Side-chain changes in a minibinder against MacB

The target was the macrolide export ATP-binding/permease protein MacB, represented by this sequence: MIQLKEVSKIYKMGQEKVRALDHVDMCIAEGEYVSITGPSGSGKSTIMNIIGCLDTADTGSYILDGISIEEYSENDLARIRNHKIGFIFQNFNLLYKLTAEENVELPLIYQRVKAAERKRRVKEALEQVELSHRIRHKPAELSGGQQQRVAIARALVTKPSLFLADEPTGNLDSKTGEEIMKLFHELHLAGNTIVLITHDPKIADEAERKIAMRDGKAREVVSW

The starting design was a helical minibinder of 63 residues: MTPEELKRRLNEAIKKVSELAAEYDDELDKFNAKIVVEQAKKASGDEQLLLLELLKLLKALME

Modelled complex:
Amino acid sequence: MIQLKEVSKIYKMGQEKVRALDHVDMCIAEGEYVSITGPSGSGKSTIMNIIGCLDTADTGSYILDGISIEEYSENDLARIRNHKIGFIFQNFNLLYKLTAEENVELPLIYQRVKAAERKRRVKEALEQVELSHRIRHKPAELSGGQQQRVAIARALVTKPSLFLADEPTGNLDSKTGEEIMKLFHELHLAGNTIVLITHDPKIADEAERKIAMRDGKAREVVSW
Amino acid sequence: MTPEELKRRLNEAIKKVSELAAEYDDELDKFNAKIVVEQAKKASGDEQLLLLELLKLLKALME
């Protein structure tokens, strides 16, 4: 599913160069549930952006679902993200003028899916996250947990190859966060590949595998 | 990506999508582009990253 080989990323910050990633190797198989942890400045956000095709490596290679990402134009990467990657963010990132239904539908519109099929898939996605009773509500009318359920439905509606979640419970109380993590567990049991970025050890422990980032390097964490 | 670089890329994408949408003929796509652009102009933090992705996708579709 994910293969990173000797990936490095350097940012220029003022007059200083920061090696955000330093020859990172990482392999994630289809159907795995993996957490990536680390302190601020560890490269955690940078690796998330590379995996998500939101930024490109300076050196090394990245294969996503058999696709060599380095070989693609910006327009092709936008299509790959739309088809292959379901994003879940801490702040939900819903379009405030659109209803829950309209937010979930949006990736399918961009894929040029016909209206009848879009309606069917949006209904299924909202049922899967248990939000069928609020499909016409706008984000301002939804709780944080309900907004995150809409975001998860939007991510899953395209049937992506990968779910990429960045601090998905960071703006939620503990009980609501547990409900959201139960949804991720259900997605994993359904055979989905999940990469979860978090600083919270309890959330990281929900994953099968844990990868720790430090000083731009990645290391597998052995549980026992 | 630095916050400075993210903001710069977001502003470039806003401009490009606004230009493309002005000449685009599909009313649903124009409406959605307008909604994304309006929210992107006000965005901060992690919201900027998602909106940049949506603007890039809109650009690819409208070109």

The site on MacB combined helical residues, including E74, A78, R81, L106 and Y110, with loop residues such as L54 and the stretch from N93 to L98. All structures were computed, and the effect of each mutation on binding was likewise calculated rather than measured. Mutations were made only in the binder, and each mutant was compared with the working design, the best one up to that point.

Mutant 1. L61K put a charged lysine in place of a leucine near the end of helix 3. The leucine's partners were unknown, because the starting design could not be placed reliably on MacB. The predicted effect was negative. The mutant's placement was also uncertain, so contacts offered no explanation.

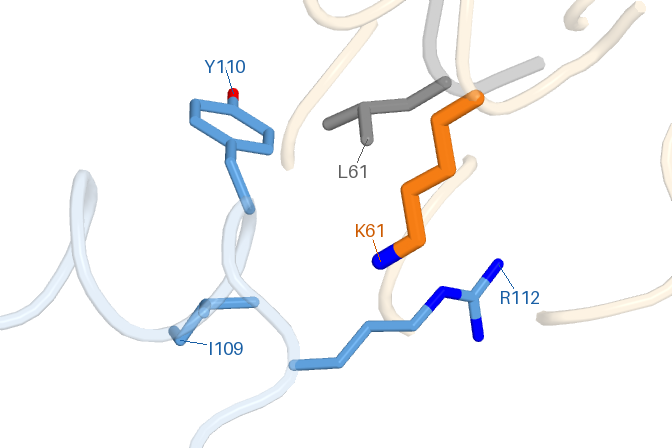
L61K near target I109, Y110 and R112, with the old side chain in gray, the new one in orange and target residues in blue. Throughout, dashed lines are the polar contacts of just the one model drawn; the text follows the consensus of the predictions, so the two can differ.

Mutant 2. Q39V exchanged a helix 2 glutamine, its contacts also undefined, for a short, branched valine. The mutant scored below the starting design. Valine cannot form side-chain hydrogen bonds and suits helices less well, but without a dependable pose these remained only possible causes.

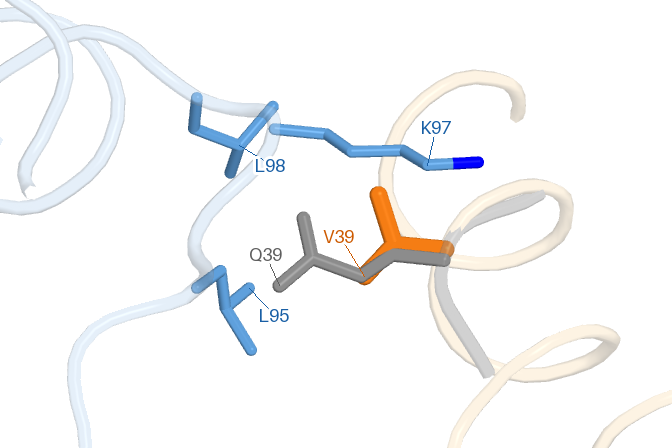
Q39V near target L95, K97 and L98, with the old binder laid onto the new pose.

Mutant 3. V36F enlarged another helix 2 residue with no assignable partners. The modelled interaction got weaker, and the starting design was retained. No trustworthy arrangement of the complex emerged to show why.

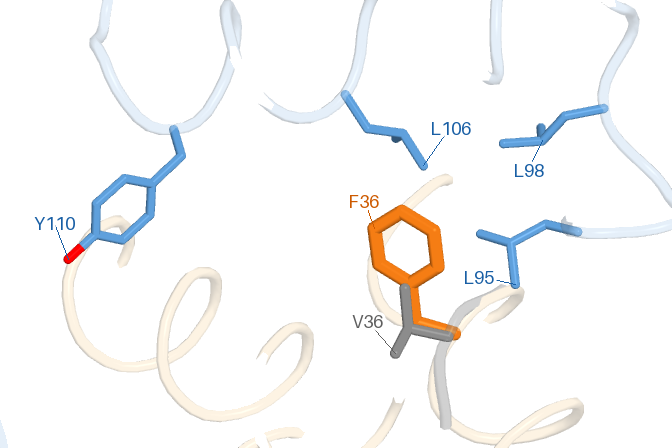
V36F with target L95, L98, L106 and Y110.

Mutant 4. L54H replaced a leucine in binder helix 3, again of unknown contacts, with histidine. The predicted gain was large, and this mutant became the working design. The binder now adopted a well-defined pose, in which H54 lay against target Y110 and hydrogen-bonded to it. A polar ring probably suited the tyrosine by offering both a flat surface and a directional bond.

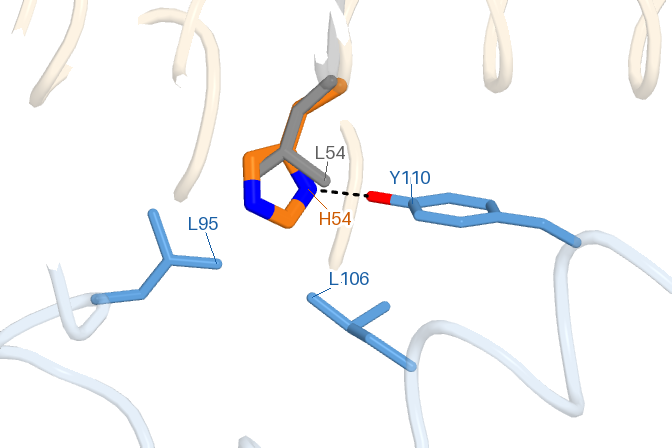
L54H with target L95, L106 and Y110.

Mutant 5. H54N substituted a smaller amide for the ring that touched and hydrogen-bonded to target Y110. The mutant scored far below the working design. Asparagine only grazed Y110, and a new contact between binder T2 and target M13 did not compensate. Taken with the leucine result, this suggested that neither bulk nor polarity alone was enough here.

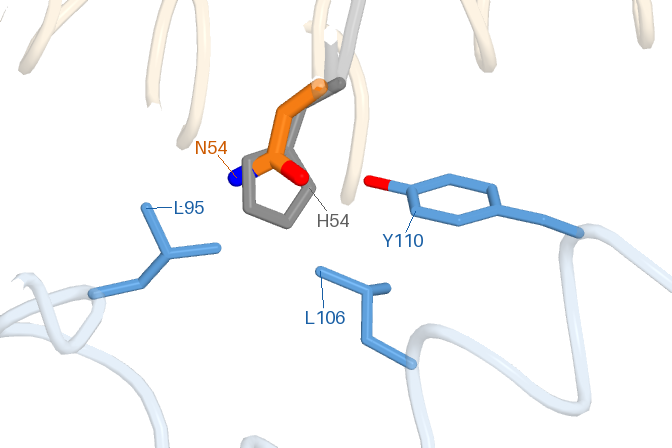
H54N beside target L95, L106 and Y110.

Mutant 6. I35Y introduced tyrosine where a helix 2 isoleucine rested against target K97 and L98. The predicted effect was strongly negative. The binder could no longer be positioned with confidence, perhaps because the larger ring did not fit against this loop.

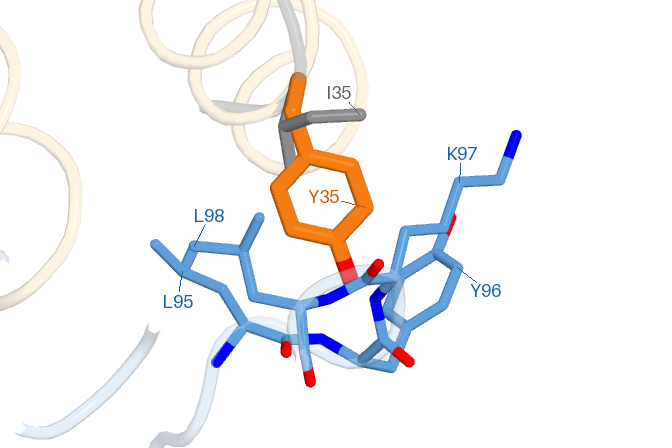
I35Y near target L95, Y96, K97 and L98, with the mutant laid onto the earlier design's pose.

Mutant 7. L49M and E53Q were made together in helix 3. Both original residues touched target L54, and E53 also lay against target R81 in a salt bridge. The pair produced a predicted loss. The packing contacts survived, but Q53 offered R81 a neutral hydrogen bond. Loss of the charge pair was a plausible cause, although the two mutations were not tested separately.

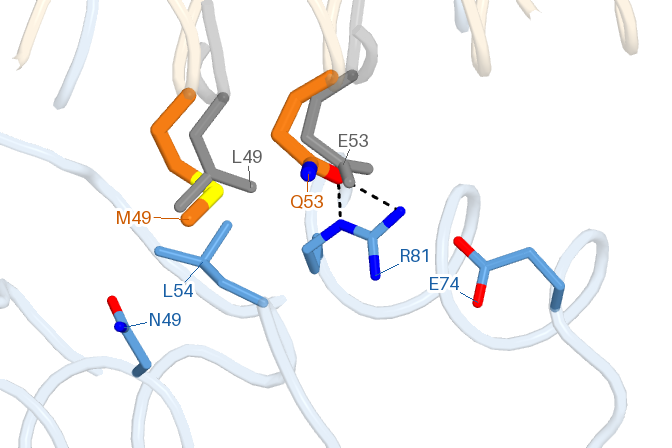
L49M and E53Q with target N49, L54, E74 and R81.

Mutant 8. E53Y replaced the same glutamate, the partner of target L54 and R81, with an aromatic residue. Predicted binding was essentially unchanged, and E53 stayed. The tyrosine leaned against target R81 and F87. Elsewhere, binder M1, Y24 and A60 gained contacts with target D55, R112 and N75, respectively, and binder K56 no longer sat close to the similarly charged R81. These changes may have offset the missing salt bridge.

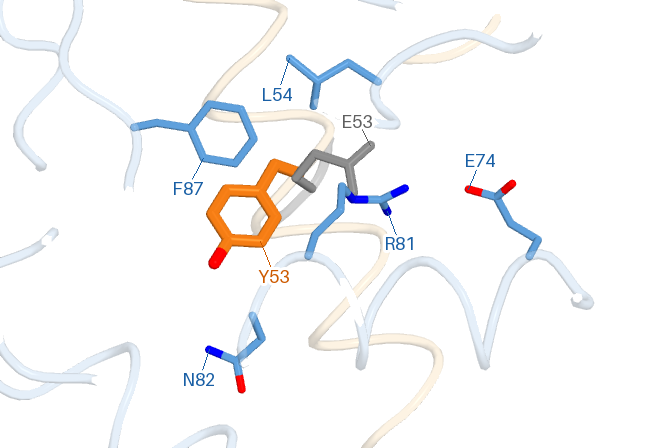
E53Y among target L54, E74, R81, N82 and F87.

Mutant 9. L51Y enlarged a helix 3 leucine that only brushed target L95. The modelled interaction got much weaker. Tyrosine made fuller contact with L95, but binder E53 lost its contact with target L54. The added bulk may have shifted the helix, improving one local fit at the expense of the wider interface.

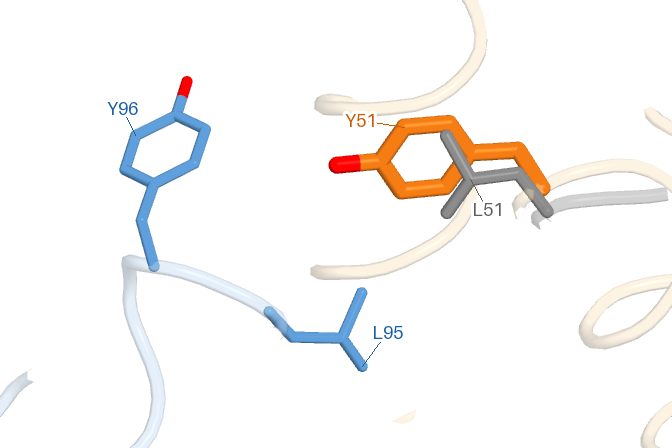
L51Y beside target L95 and Y96.

Mutant 10. L49Q placed a polar amide where binder leucine met target L54. A large predicted loss followed. Glutamine kept only a marginal contact, which suggested that this part of MacB needed a hydrophobic partner. Methionine, also nonpolar, had preserved the contact in mutant 7.

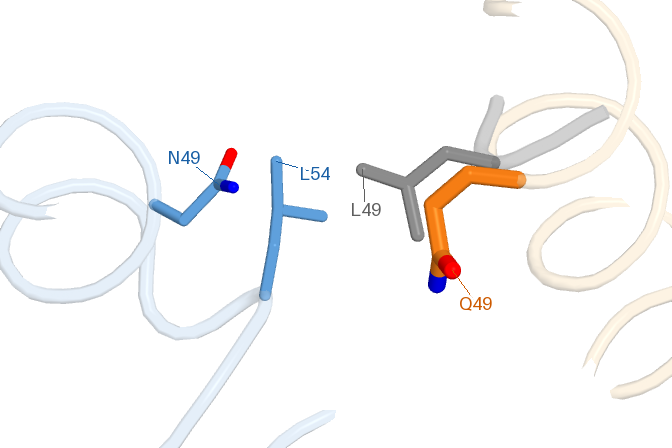
L49Q with target N49 and L54.

Mutant 11. D29N removed the charge from a helix 2 aspartate in glancing contact with target I109. The mutant scored below the working design. Asparagine touched I109 just as lightly, so the contacts did not account for the difference.

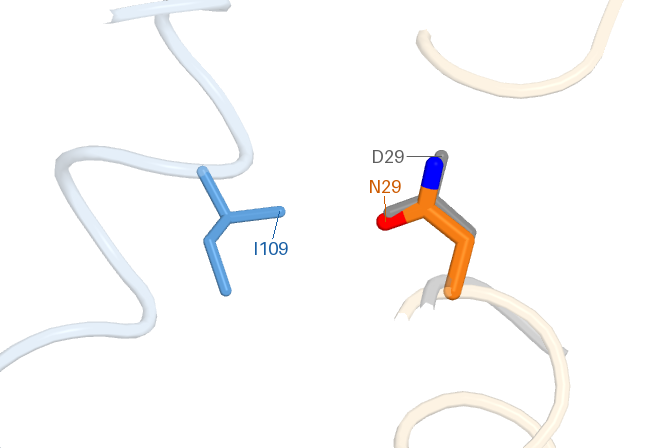
D29N near target I109.

Mutant 12. L57Q put glutamine in place of a helix 3 leucine that sat against target A78, N82 and Y110. The predicted effect was positive, and the mutation joined L54H in the working design. Glutamine kept all three partners and added a hydrogen bond to the backbone of A78. Its methylene groups probably preserved the packing while its amide reached a polar group that leucine could not use.

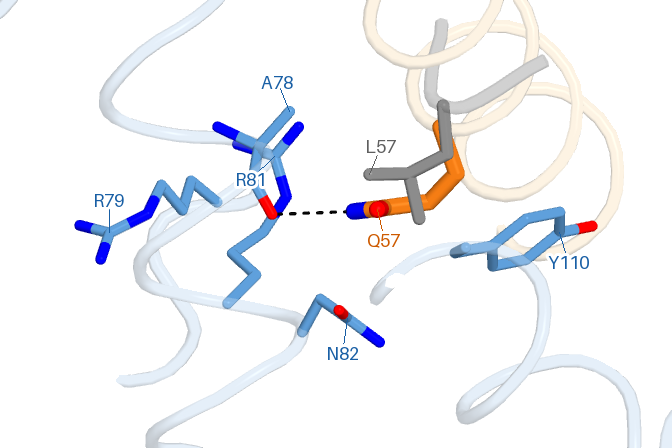
L57Q among target A78, R79, R81, N82 and Y110.

Mutant 13. Q39G removed a side chain that hydrogen-bonded to the backbone of target L94 and Y96 and lay along L95 and Y96. The modelled interaction became far weaker. Glycine made no lasting contact, and binder M1, L49 and Q57 lost interactions with target D55, L54 and N82, respectively. Q39 therefore appeared to anchor the wider pose, consistent with the earlier valine result, although glycine may also have loosened the helix.

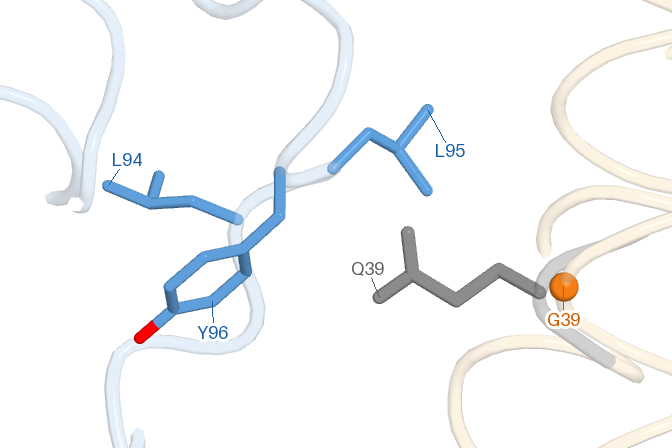
Q39G beside target L94, L95 and Y96.

Mutant 14. D46M exchanged a helix 3 aspartate, just within reach of target N91 and N93, for methionine. The predicted effect was neutral, and the mutation was not kept. Methionine merely skimmed N91, suggesting that this position contributed little with either residue.

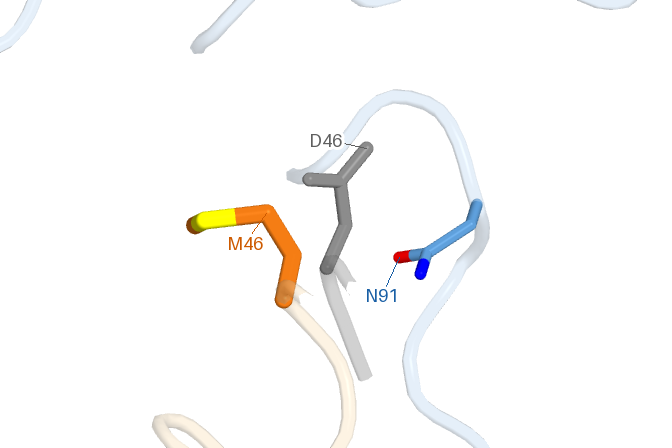
D46M near target N91.

Mutant 15. L50F and K56Q were combined in helix 3. L50 had contacted target F89 and N93, while K56 formed a salt bridge with target E74 but lay near the positive R81. The modelled interaction got stronger, and both mutations entered the working design. F50 settled against target N93 and L94, and Q56 touched E74 and hydrogen-bonded to R81, although binder Q57 lost contact with target N82. Better packing, relief of charge repulsion or both could have been responsible.

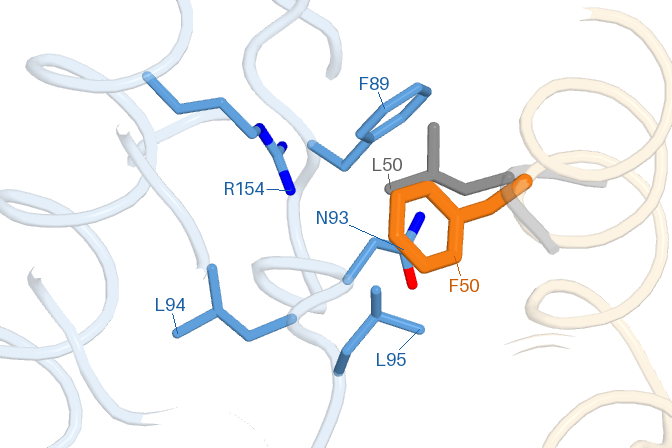
L50F with target F89, N93, L94, L95 and R154.

Mutant 16. E38D shortened a helix 2 glutamate that formed a salt bridge with target K97. The mutant scored about level with the working design, which kept E38. Aspartate made no persistent contact with MacB, so the bridge had probably added little, as is common for charge pairs exposed to water.

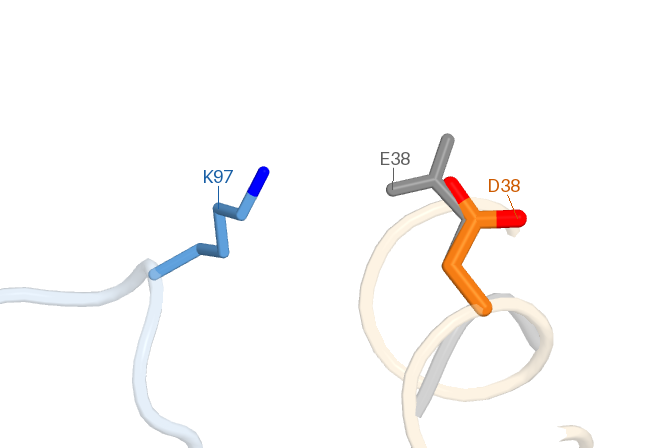
E38D near target K97.

The best design overall was mutant 15, which carried L50F, L54H, K56Q and L57Q. It scored far above the start and had a confidently predicted interface. Its sequence was: MTPEELKRRLNEAIKKVSELAAEYDDELDKFNAKIVVEQAKKASGDEQLFLLEHLQQLKALME

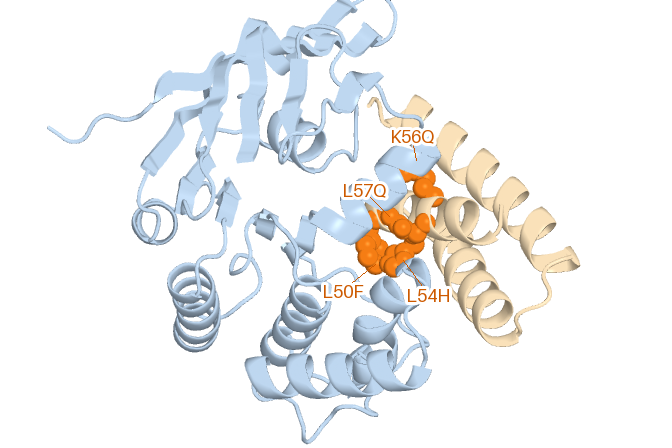
The final complex, with MacB in pale blue, the binder in pale orange and the side chains that differ from the start as orange spheres.

The predictions favored a binder that combined packing with hydrogen bonds at three positions: histidine at 54 against target Y110, glutamine at 39 against the backbone of target L94 and Y96, and glutamine at 57 against the backbone of target A78. Around these, they favored nonpolar support from isoleucine at 35, facing target K97 and L98, and leucine at 49, facing target L54. Phenylalanine at 50 and neutral glutamine at 56 were preferred as a pair. Beside target R81, binder position 53 accepted either glutamate or tyrosine, while positions 38 and 46 tolerated the substitutions tried.

The predictions argued against tyrosine at binder positions 35 and 51, a polar amide at 49, asparagine at 29, and short or nonpolar replacements at 39 and 54. Overall, the modelled MacB surface favored polar side chains long enough to pack and hydrogen-bond at once, with hydrophobic neighbors sized to fit its loops.